# Sequence Changes in a Minibinder Against a Putative Restriction Endonuclease Domain

The target is a putative restriction endonuclease domain-containing protein from Streptomycetaceae, possibly one domain of a longer protein.

Target sequence: MTPKSEAPADMTVEEFEQIARTAPETVRLEYLNGKIEGKPVPDGNHDEIIAWLMRMCIQHRPDLWLYPERGLKVEKYRKGRARPDGVLAPVQHFEGMGEWSEPEGVLMVAEVTSHDWDTHQRDRVEKGRGYAAAGIPVYLLIDRQAGSFIVYTEPEDSGYRSATVRTFGTPIELPEPVRCTIDSAELKRLAG

Its binding site combines a loop (A7 to M11), a helix face (E15, Q18, I19, T22), the following loop (A23 to V27) and strand residues L29 and K35 to G38. Greasy patches therefore sit beside acidic E15 and E37 and exposed backbone.

The binder is a 63-residue minibinder.

Starting design: MTTRELYQIMIALADNSEEFDRFWEEDTGEPIDPDDESPVVETDDELNAFISRFLAYRRRRRR

Modelled complex:
Amino acid sequence: MTPKSEAPADMTVEEFEQIARTAPETVRLEYLNGKIEGKPVPDGNHDEIIAWLMRMCIQHRPDLWLYPERGLKVEKYRKGRARPDGVLAPVQHFEGMGEWSEPEGVLMVAEVTSHDWDTHQRDRVEKGRGYAAAGIPVYLLIDRQAGSFIVYTEPEDSGYRSATVRTFGTPIELPEPVRCTIDSAELKRLAG
Amino acid sequence: MTTRELYQIMIALADNSEEFDRFWEEDTGEPIDPDDESPVVETDDELNAFISRFLAYRRRRRR
Repeated sequence: MTPKSEAPADMTVEEFEQIARTAPETVRLEYLNGKIEGKPVPDGNHDEIIAWLMRMCIQHRPDLWLYPERGLKVEKYRKGRARPDGVLAPVQHFEGMGEWSEPEGVLMVAEVTSHDWDTHQRDRVEKGRGYAAAGIPVYLLIDRQAGSFIVYTEPEDSGYRSATVRTFGTPIELPEPVRCTIDSAELKRLAG
Repeated sequence: MTTRELYQIMIALADNSEEFDRFWEEDTGEPIDPDDESPVVETDDELNAFISRFLAYRRRRRR
């Protein structure tokens, strides 16, 4: 019998899922790099940005849907569990699936930073590595404080090979498989 | 995170509420008030450390 002293009393992914299922609305949890991470509670401008992005995605790609807060299995080796602010996939893609889905078939994930919460900038870069390792083709990061967005593409196990940074007001160019260009003029007002 | 919020997530890991109540009192020196809205855990590091202590407590008691 091998004692557990070499593996400290770390939570398993099964234990994380038990905690997440009972979490109150004010506690939004992810399991990344073997650790629990809390997501900031979104403010109204965050919600308006997500709603705006959902509208833009439907207008350009009515065959796709941006699913808010859809749980995904990431970090295959570490059994990560992420809840991106938006998950773009075909309409009805998640029908019949449980709380945490495999990433196959997801075209893009989107994250929106909190306005007053920039202490986790490094963590957002780390989340991108997990999305890339999961094979998600596009990662859109909307940085409210910087007034800019980043389109990450070309996923590899170690991260995305490409990152295009633009200021709000410039077109958001989303390549295959998303294949659309979104006017971002409204982001200037929504960010704040 | 408030005490109430922490209690709600942690009770999912306990065998029963009495197990977690005992751990809380041992760990903090005070009985838990499950309705306390005061902040108790404010960073991810604090949360992960708290969970680790509870899991270690459970392993200690199961031996």

Its helix 1 lies along the target's helix and following loop: E5 contacts P24, T26 and V27, I9 packs on I19 and A23, and A12 touches Q18 and T22. Its helix 3 covers the strands and first loop through D44, L47, N48, I51, S52 and L55. All structures and binding outcomes described here are computed, not measured.

## 1. R4Q + A12H

This candidate swaps two helix 1 residues, R4 to Q and A12 to H, and is predicted to be deleterious; the starting design remains the current lead. Binder R4 only grazes target P24 and T26, and Q4 loses even that. H12 still packs on Q18 and T22, as A12 does. Elsewhere, R58 gains a salt bridge with E15, but Q8 loses its backbone hydrogen bond to T22 and R59 leaves A9. Those losses may outweigh the new charge pairing.

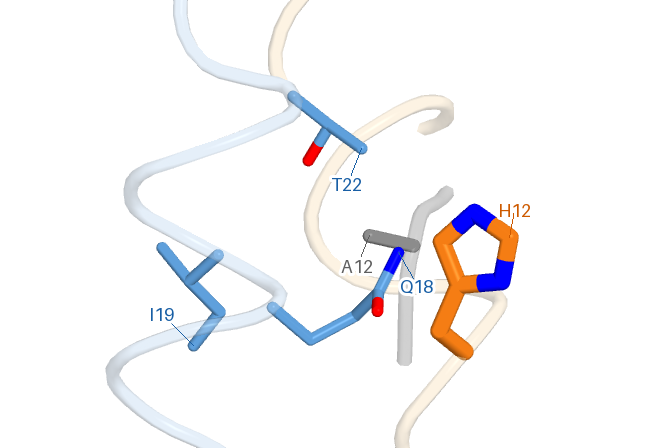
Close-up of A12H with target residues Q18, I19 and T22; the old side chain is gray, the new one orange and the target blue. Here and below, any dashes link polar atoms that lie close in one sampled model; the text counts only contacts that most of the models share.

## 2. E5Q + N48H

E5 on helix 1 becomes Q and N48 on helix 3 becomes H. The candidate is expected to be a far weaker binder, so the current lead stands. In the lead, E5 packs on target P24 and V27 and hydrogen-bonds to T26, while N48 packs on K35 and I36 and its side chain bonds to the backbone of I36. The model cannot place the changed binder reliably. Losing the negative charge at 5 and the compact amide at 48 may both matter, but the pair is not separated.

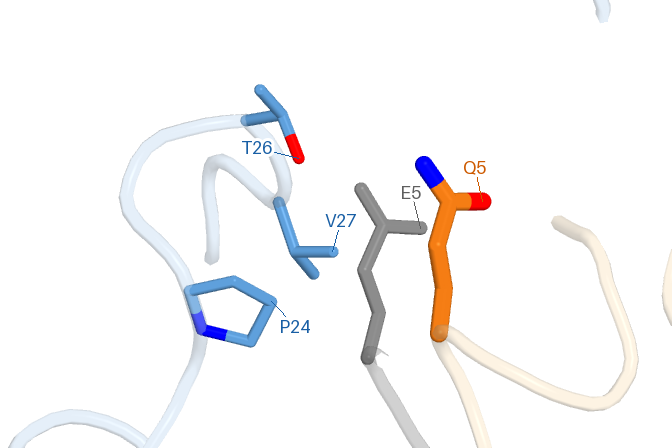
Close-up of E5Q with target residues P24, T26 and V27.

## 3. A12S + N48V

Here A12 on helix 1 becomes S and N48 on helix 3 becomes V. The candidate underperforms the current lead in silico by a wide margin and is not carried forward. A12 sits against target Q18 and T22; N48 holds K35 and I36. Valine has no polar group to replace N48's hydrogen bond to the I36 backbone, a plausible contribution to the loss. With no dependable pose, the share owed to A12S stays open.

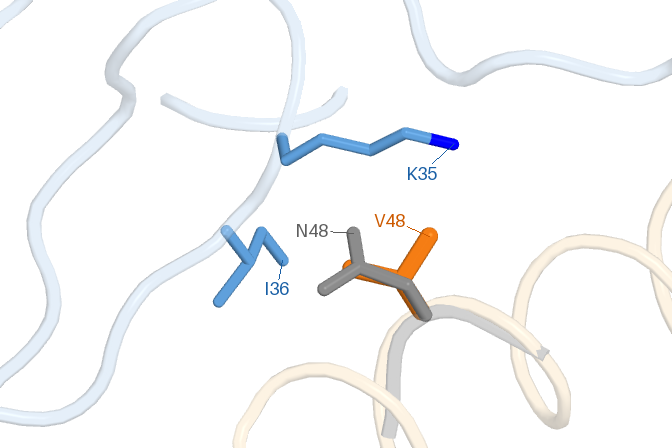
N48V laid onto the earlier design's pose, with target residues K35 and I36.

## 4. M1Q + Q8L

M1, in the loop before helix 1, becomes Q, and Q8 on helix 1 becomes L. The modelled interaction gets much weaker, and the lead is unchanged. M1 packs on target V27, where a polar glutamine probably suits the greasy surface less well. Q8 packs on P24 and bonds to T22 through its own backbone, a contact that does not depend directly on its side chain. The prediction gives no trustworthy arrangement showing what L8 does.

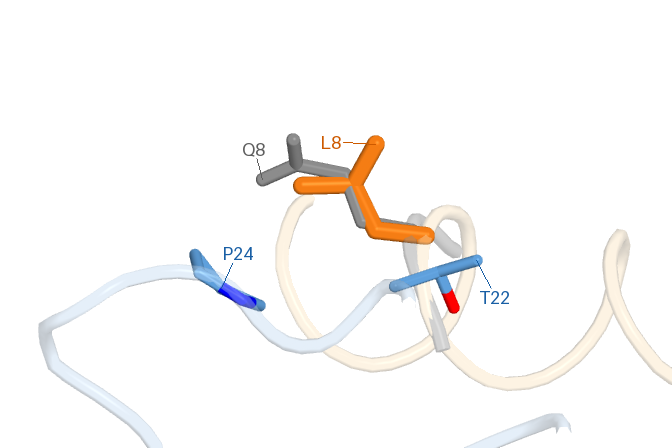
Q8L laid onto the earlier design's pose, with target residues T22 and P24.

## 5. E5Q + L47W + R59E

This candidate combines E5Q on helix 1 with L47W and R59E on helix 3. It is predicted to be strongly deleterious, leaving the current lead in place. E5 serves P24, T26 and V27 on the target, L47 packs on I36, and R59 packs on A9. R59E reverses a charge in a region that includes acidic E15, so repulsion is one possible cause. The binding pose is too uncertain to divide the blame among the three.

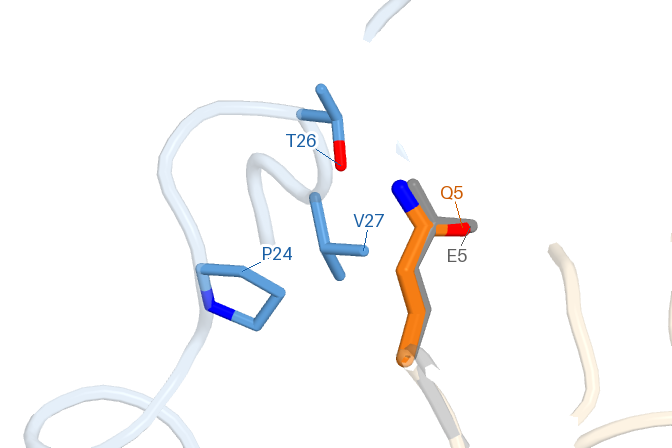
E5Q laid onto the earlier design's pose, with target residues P24, T26 and V27.

## 6. A12F + L55N

A12 on helix 1 becomes F and L55 on helix 3 becomes N. Binding is predicted to be far weaker, and neither swap is kept. A12 is a small contact beside target Q18 and T22, whereas L55 packs on A9 and M11. Asparagine likely gives up greasy contact with M11, while phenylalanine adds considerable bulk at 12. No settled pose shows which change dominates.

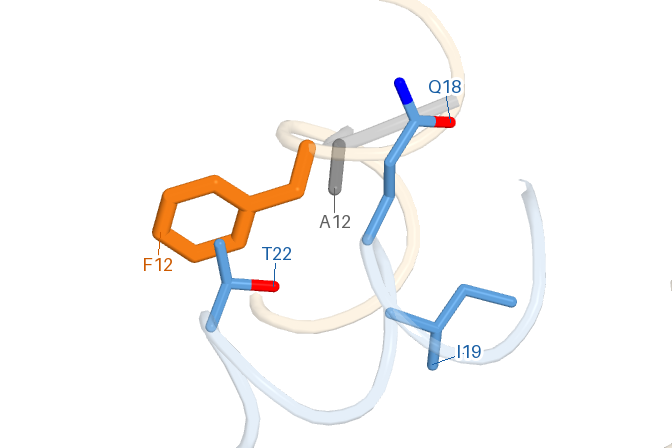
A12F laid onto the earlier design's pose, with target residues Q18, I19 and T22.

## 7. Q8M + I9A + S52A

Q8M and I9A fall on helix 1, S52A on helix 3. Together they are predicted to be neutral, and the current lead is retained. M8 keeps the packing on target P24 and the backbone bond to T22. A9 gives up I19 but still packs on A23 and gains a backbone bond to T22; M10 now packs on I19. A52 loses the side-chain bond to the A9 backbone. These gains and losses may roughly cancel.

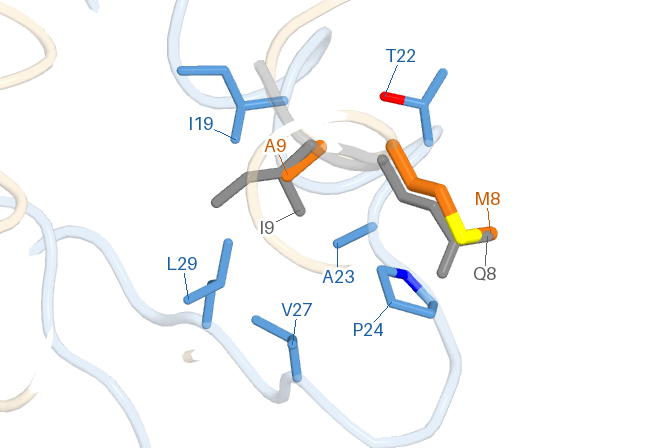
Close-up of I9A and Q8M with target residues I19, T22, A23, P24, V27 and L29.

## 8. Q8R + I9K

Two neighbours on helix 1 change: Q8 to R and I9 to K. The candidate is expected to bind far less well than the current lead, which therefore stays. I9 packs on target I19 and A23, both nonpolar, so a charged lysine is probably poorly suited there. Q8 lies by P24 and T22. The interface is not modelled with confidence, and Q8R cannot be judged alone.

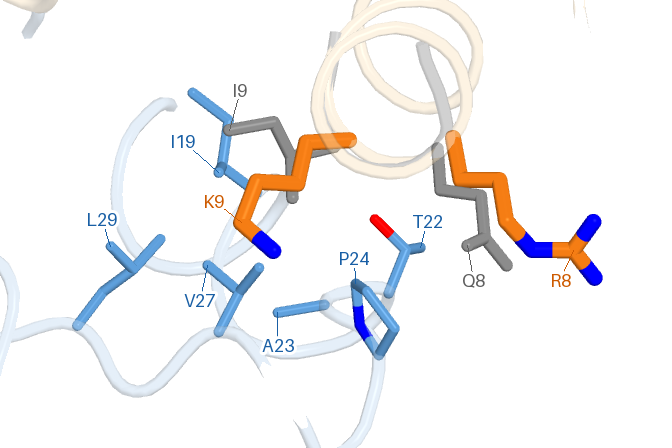
I9K and Q8R laid onto the earlier design's pose, with target residues I19, T22, A23, P24, V27 and L29.

## 9. R4K + N48S

R4 on helix 1 becomes K and N48 on helix 3 becomes S. This candidate falls far behind the current lead in silico and is set aside. R4K preserves the charge at a position with only slight contact to target P24 and T26. N48 does more, packing on K35 and I36 and bonding to the I36 backbone. Serine is polar but shorter, so it may not replace both roles; the uncertain pose leaves this unproven.

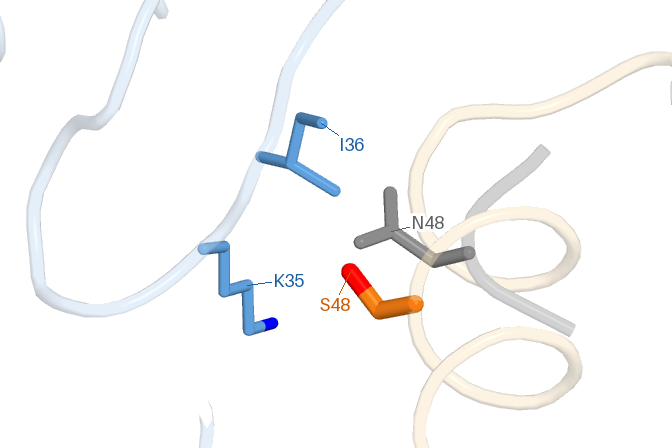
Close-up of N48S with target residues K35 and I36.

## 10. E5D + D44N

E5 on helix 1 becomes D, and D44 on helix 3 becomes N. The pair is predicted to be deleterious, and the lead does not change. D5 keeps its packing on target P24 and V27 but loses the hydrogen bond to T26, perhaps because its side chain is shorter. N44 still packs on E37 and bonds to the G38 backbone, and it removes a like charge near E37 and D123. That relief does not rescue the candidate.

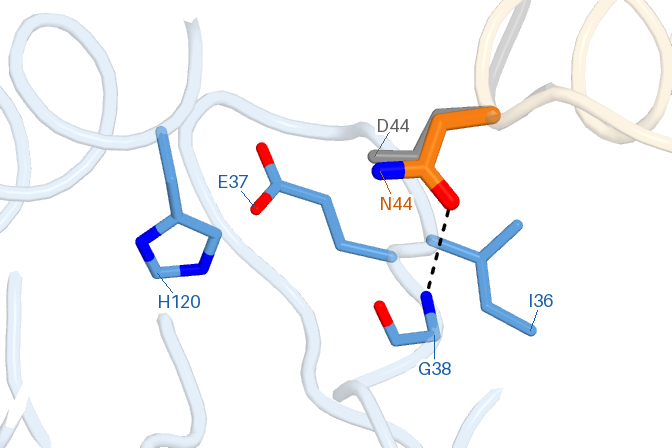
Close-up of D44N with target residues I36, E37, G38 and H120.

## 11. A12K + L55I

A12 on helix 1 becomes K and L55 on helix 3 becomes I. The modelled interaction weakens greatly, so the current lead persists. Lysine puts a long, charged chain where A12 meets target Q18 and T22, which may be hard to accommodate. L55I remains nonpolar beside A9 and M11, and the contacts do not explain why it would hurt. The model offers no firm placement to separate them.

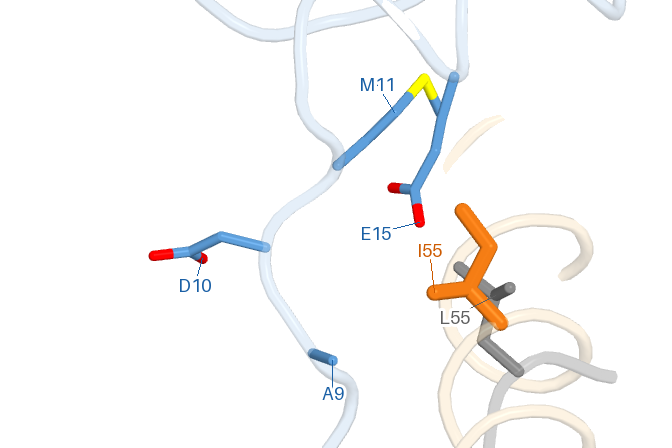
Close-up of L55I with target residues A9, D10, M11 and E15.

## 12. I9K + A12I + S52H

I9K and A12I alter helix 1, and S52H alters helix 3. The candidate is predicted to be a much weaker binder and is not adopted. I9 packs on target I19 and A23, A12 on Q18 and T22, and S52 bonds to the A9 backbone. Lysine's charge against the nonpolar I19 and A23 is again a likely problem. Its effect is not isolated, and the predicted pose is unreliable.

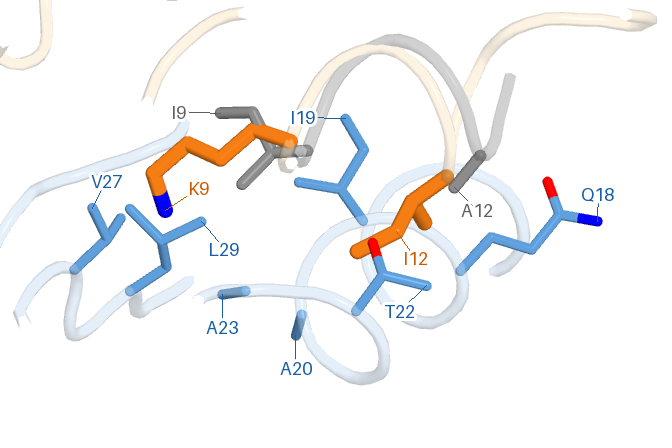
A12I and I9K laid onto the earlier design's pose, with target residues Q18, I19, A20, T22, A23, V27 and L29.

## 13. I11L + I51V

I11 on helix 1 becomes L and I51 on helix 3 becomes V. The candidate outperforms the current lead in silico and replaces it, carrying both swaps forward. Position 11 has no steady target contact before or after. V51 keeps its packing on target I36 but drops M11. Q8 exchanges its backbone bond to T22 for a side-chain bond to the T22 backbone. These contacts do not clearly explain the gain.

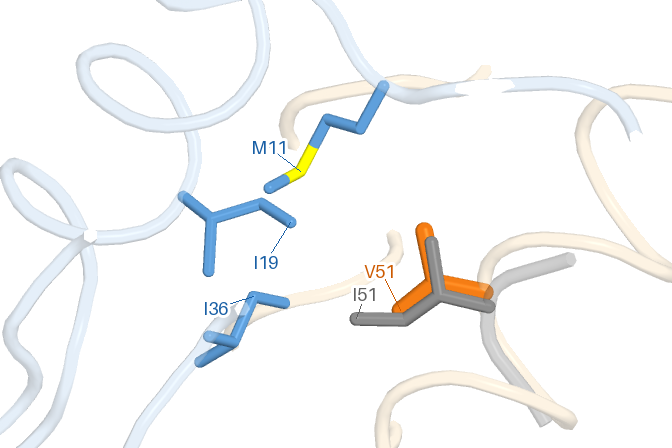
Close-up of I51V with target residues M11, I19 and I36.

## 14. A12G + S52A + L55R

A12G changes helix 1, while S52A and L55R change helix 3. Together they are predicted to be beneficial, and all three join the lead. G12 trades packing on target Q18 and T22 for a backbone bond to T22; Q8 and I9 also form backbone bonds there. A52 loses the bond to the A9 backbone, but R55 bonds to the backbone of A9 and D10. R55 also keeps M11 and E15 in contact and adds a salt bridge with E15, whose opposite charge plausibly helps.

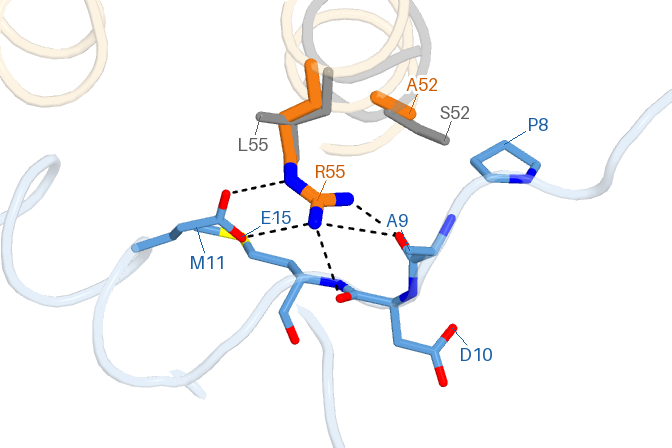
Close-up of L55R and S52A with target residues P8, A9, D10, M11 and E15.

## 15. I9A + D21E

I9 on helix 1 becomes A, and D21 on helix 2 becomes E. The candidate is expected to be a stronger binder than the current lead, and both swaps are kept. A9 retains the backbone bond to target T22 and packing on A23, but gives up I19 and L29. Position 21 has no steady target contact and keeps its negative charge. V51 also leaves I36. The gain is therefore not explained by the contacts.

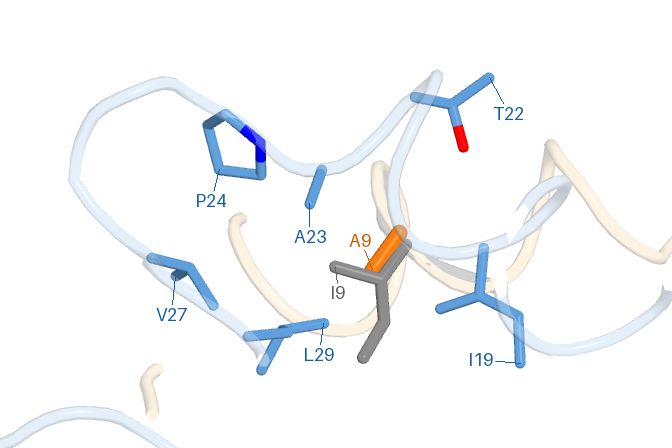
Close-up of I9A with target residues I19, T22, A23, P24, V27 and L29.

## The final design

The last candidate is the overall best, predicted to be far better than the start, with a confidently modelled interface. It carries I9A, I11L, A12G, D21E, I51V, S52A and L55R.

Final design: MTTRELYQAMLGLADNSEEFERFWEEDTGEPIDPDDESPVVETDDELNAFVARFRAYRRRRRR

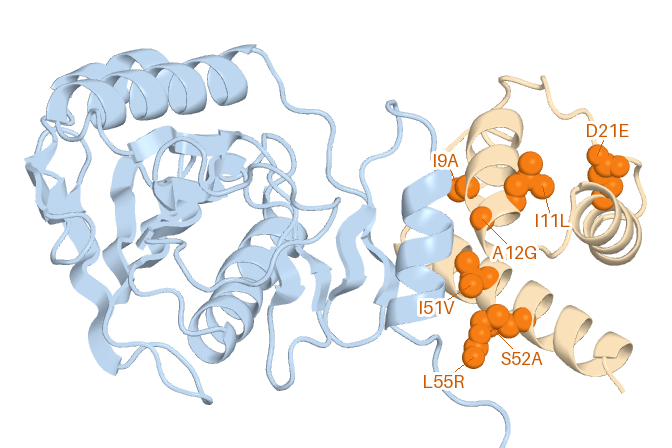
The whole final complex, with the target pale blue, the binder pale orange and the side chains that differ from the start shown as orange spheres.

## What this target wants from a binder

The predictions favor a helix 1 that keeps E5 near P24, T26 and V27, where both Q and D appear only in weaker candidates. Position 9 favors a small or nonpolar residue: alanine is tolerated or better in combination, while lysine accompanies large losses. At position 12, glycine appears in an improved candidate; H, S, F, K and I all appear in weaker ones, though never alone.

On helix 3, N48 is best retained, since H, V and S each accompany large losses. L47 and D44 remain in the final interface, against I36 and against E37 and G38. Position 55 favors arginine, which can pair with acidic E15, whereas N and I appear in much weaker candidates. S52 can become alanine when other contacts compensate.

The predictions advise against placing lysine over I19 and A23 or giving up N48's bond to the I36 backbone. Because every candidate combines swaps, these remain preferences to test singly, not settled rules.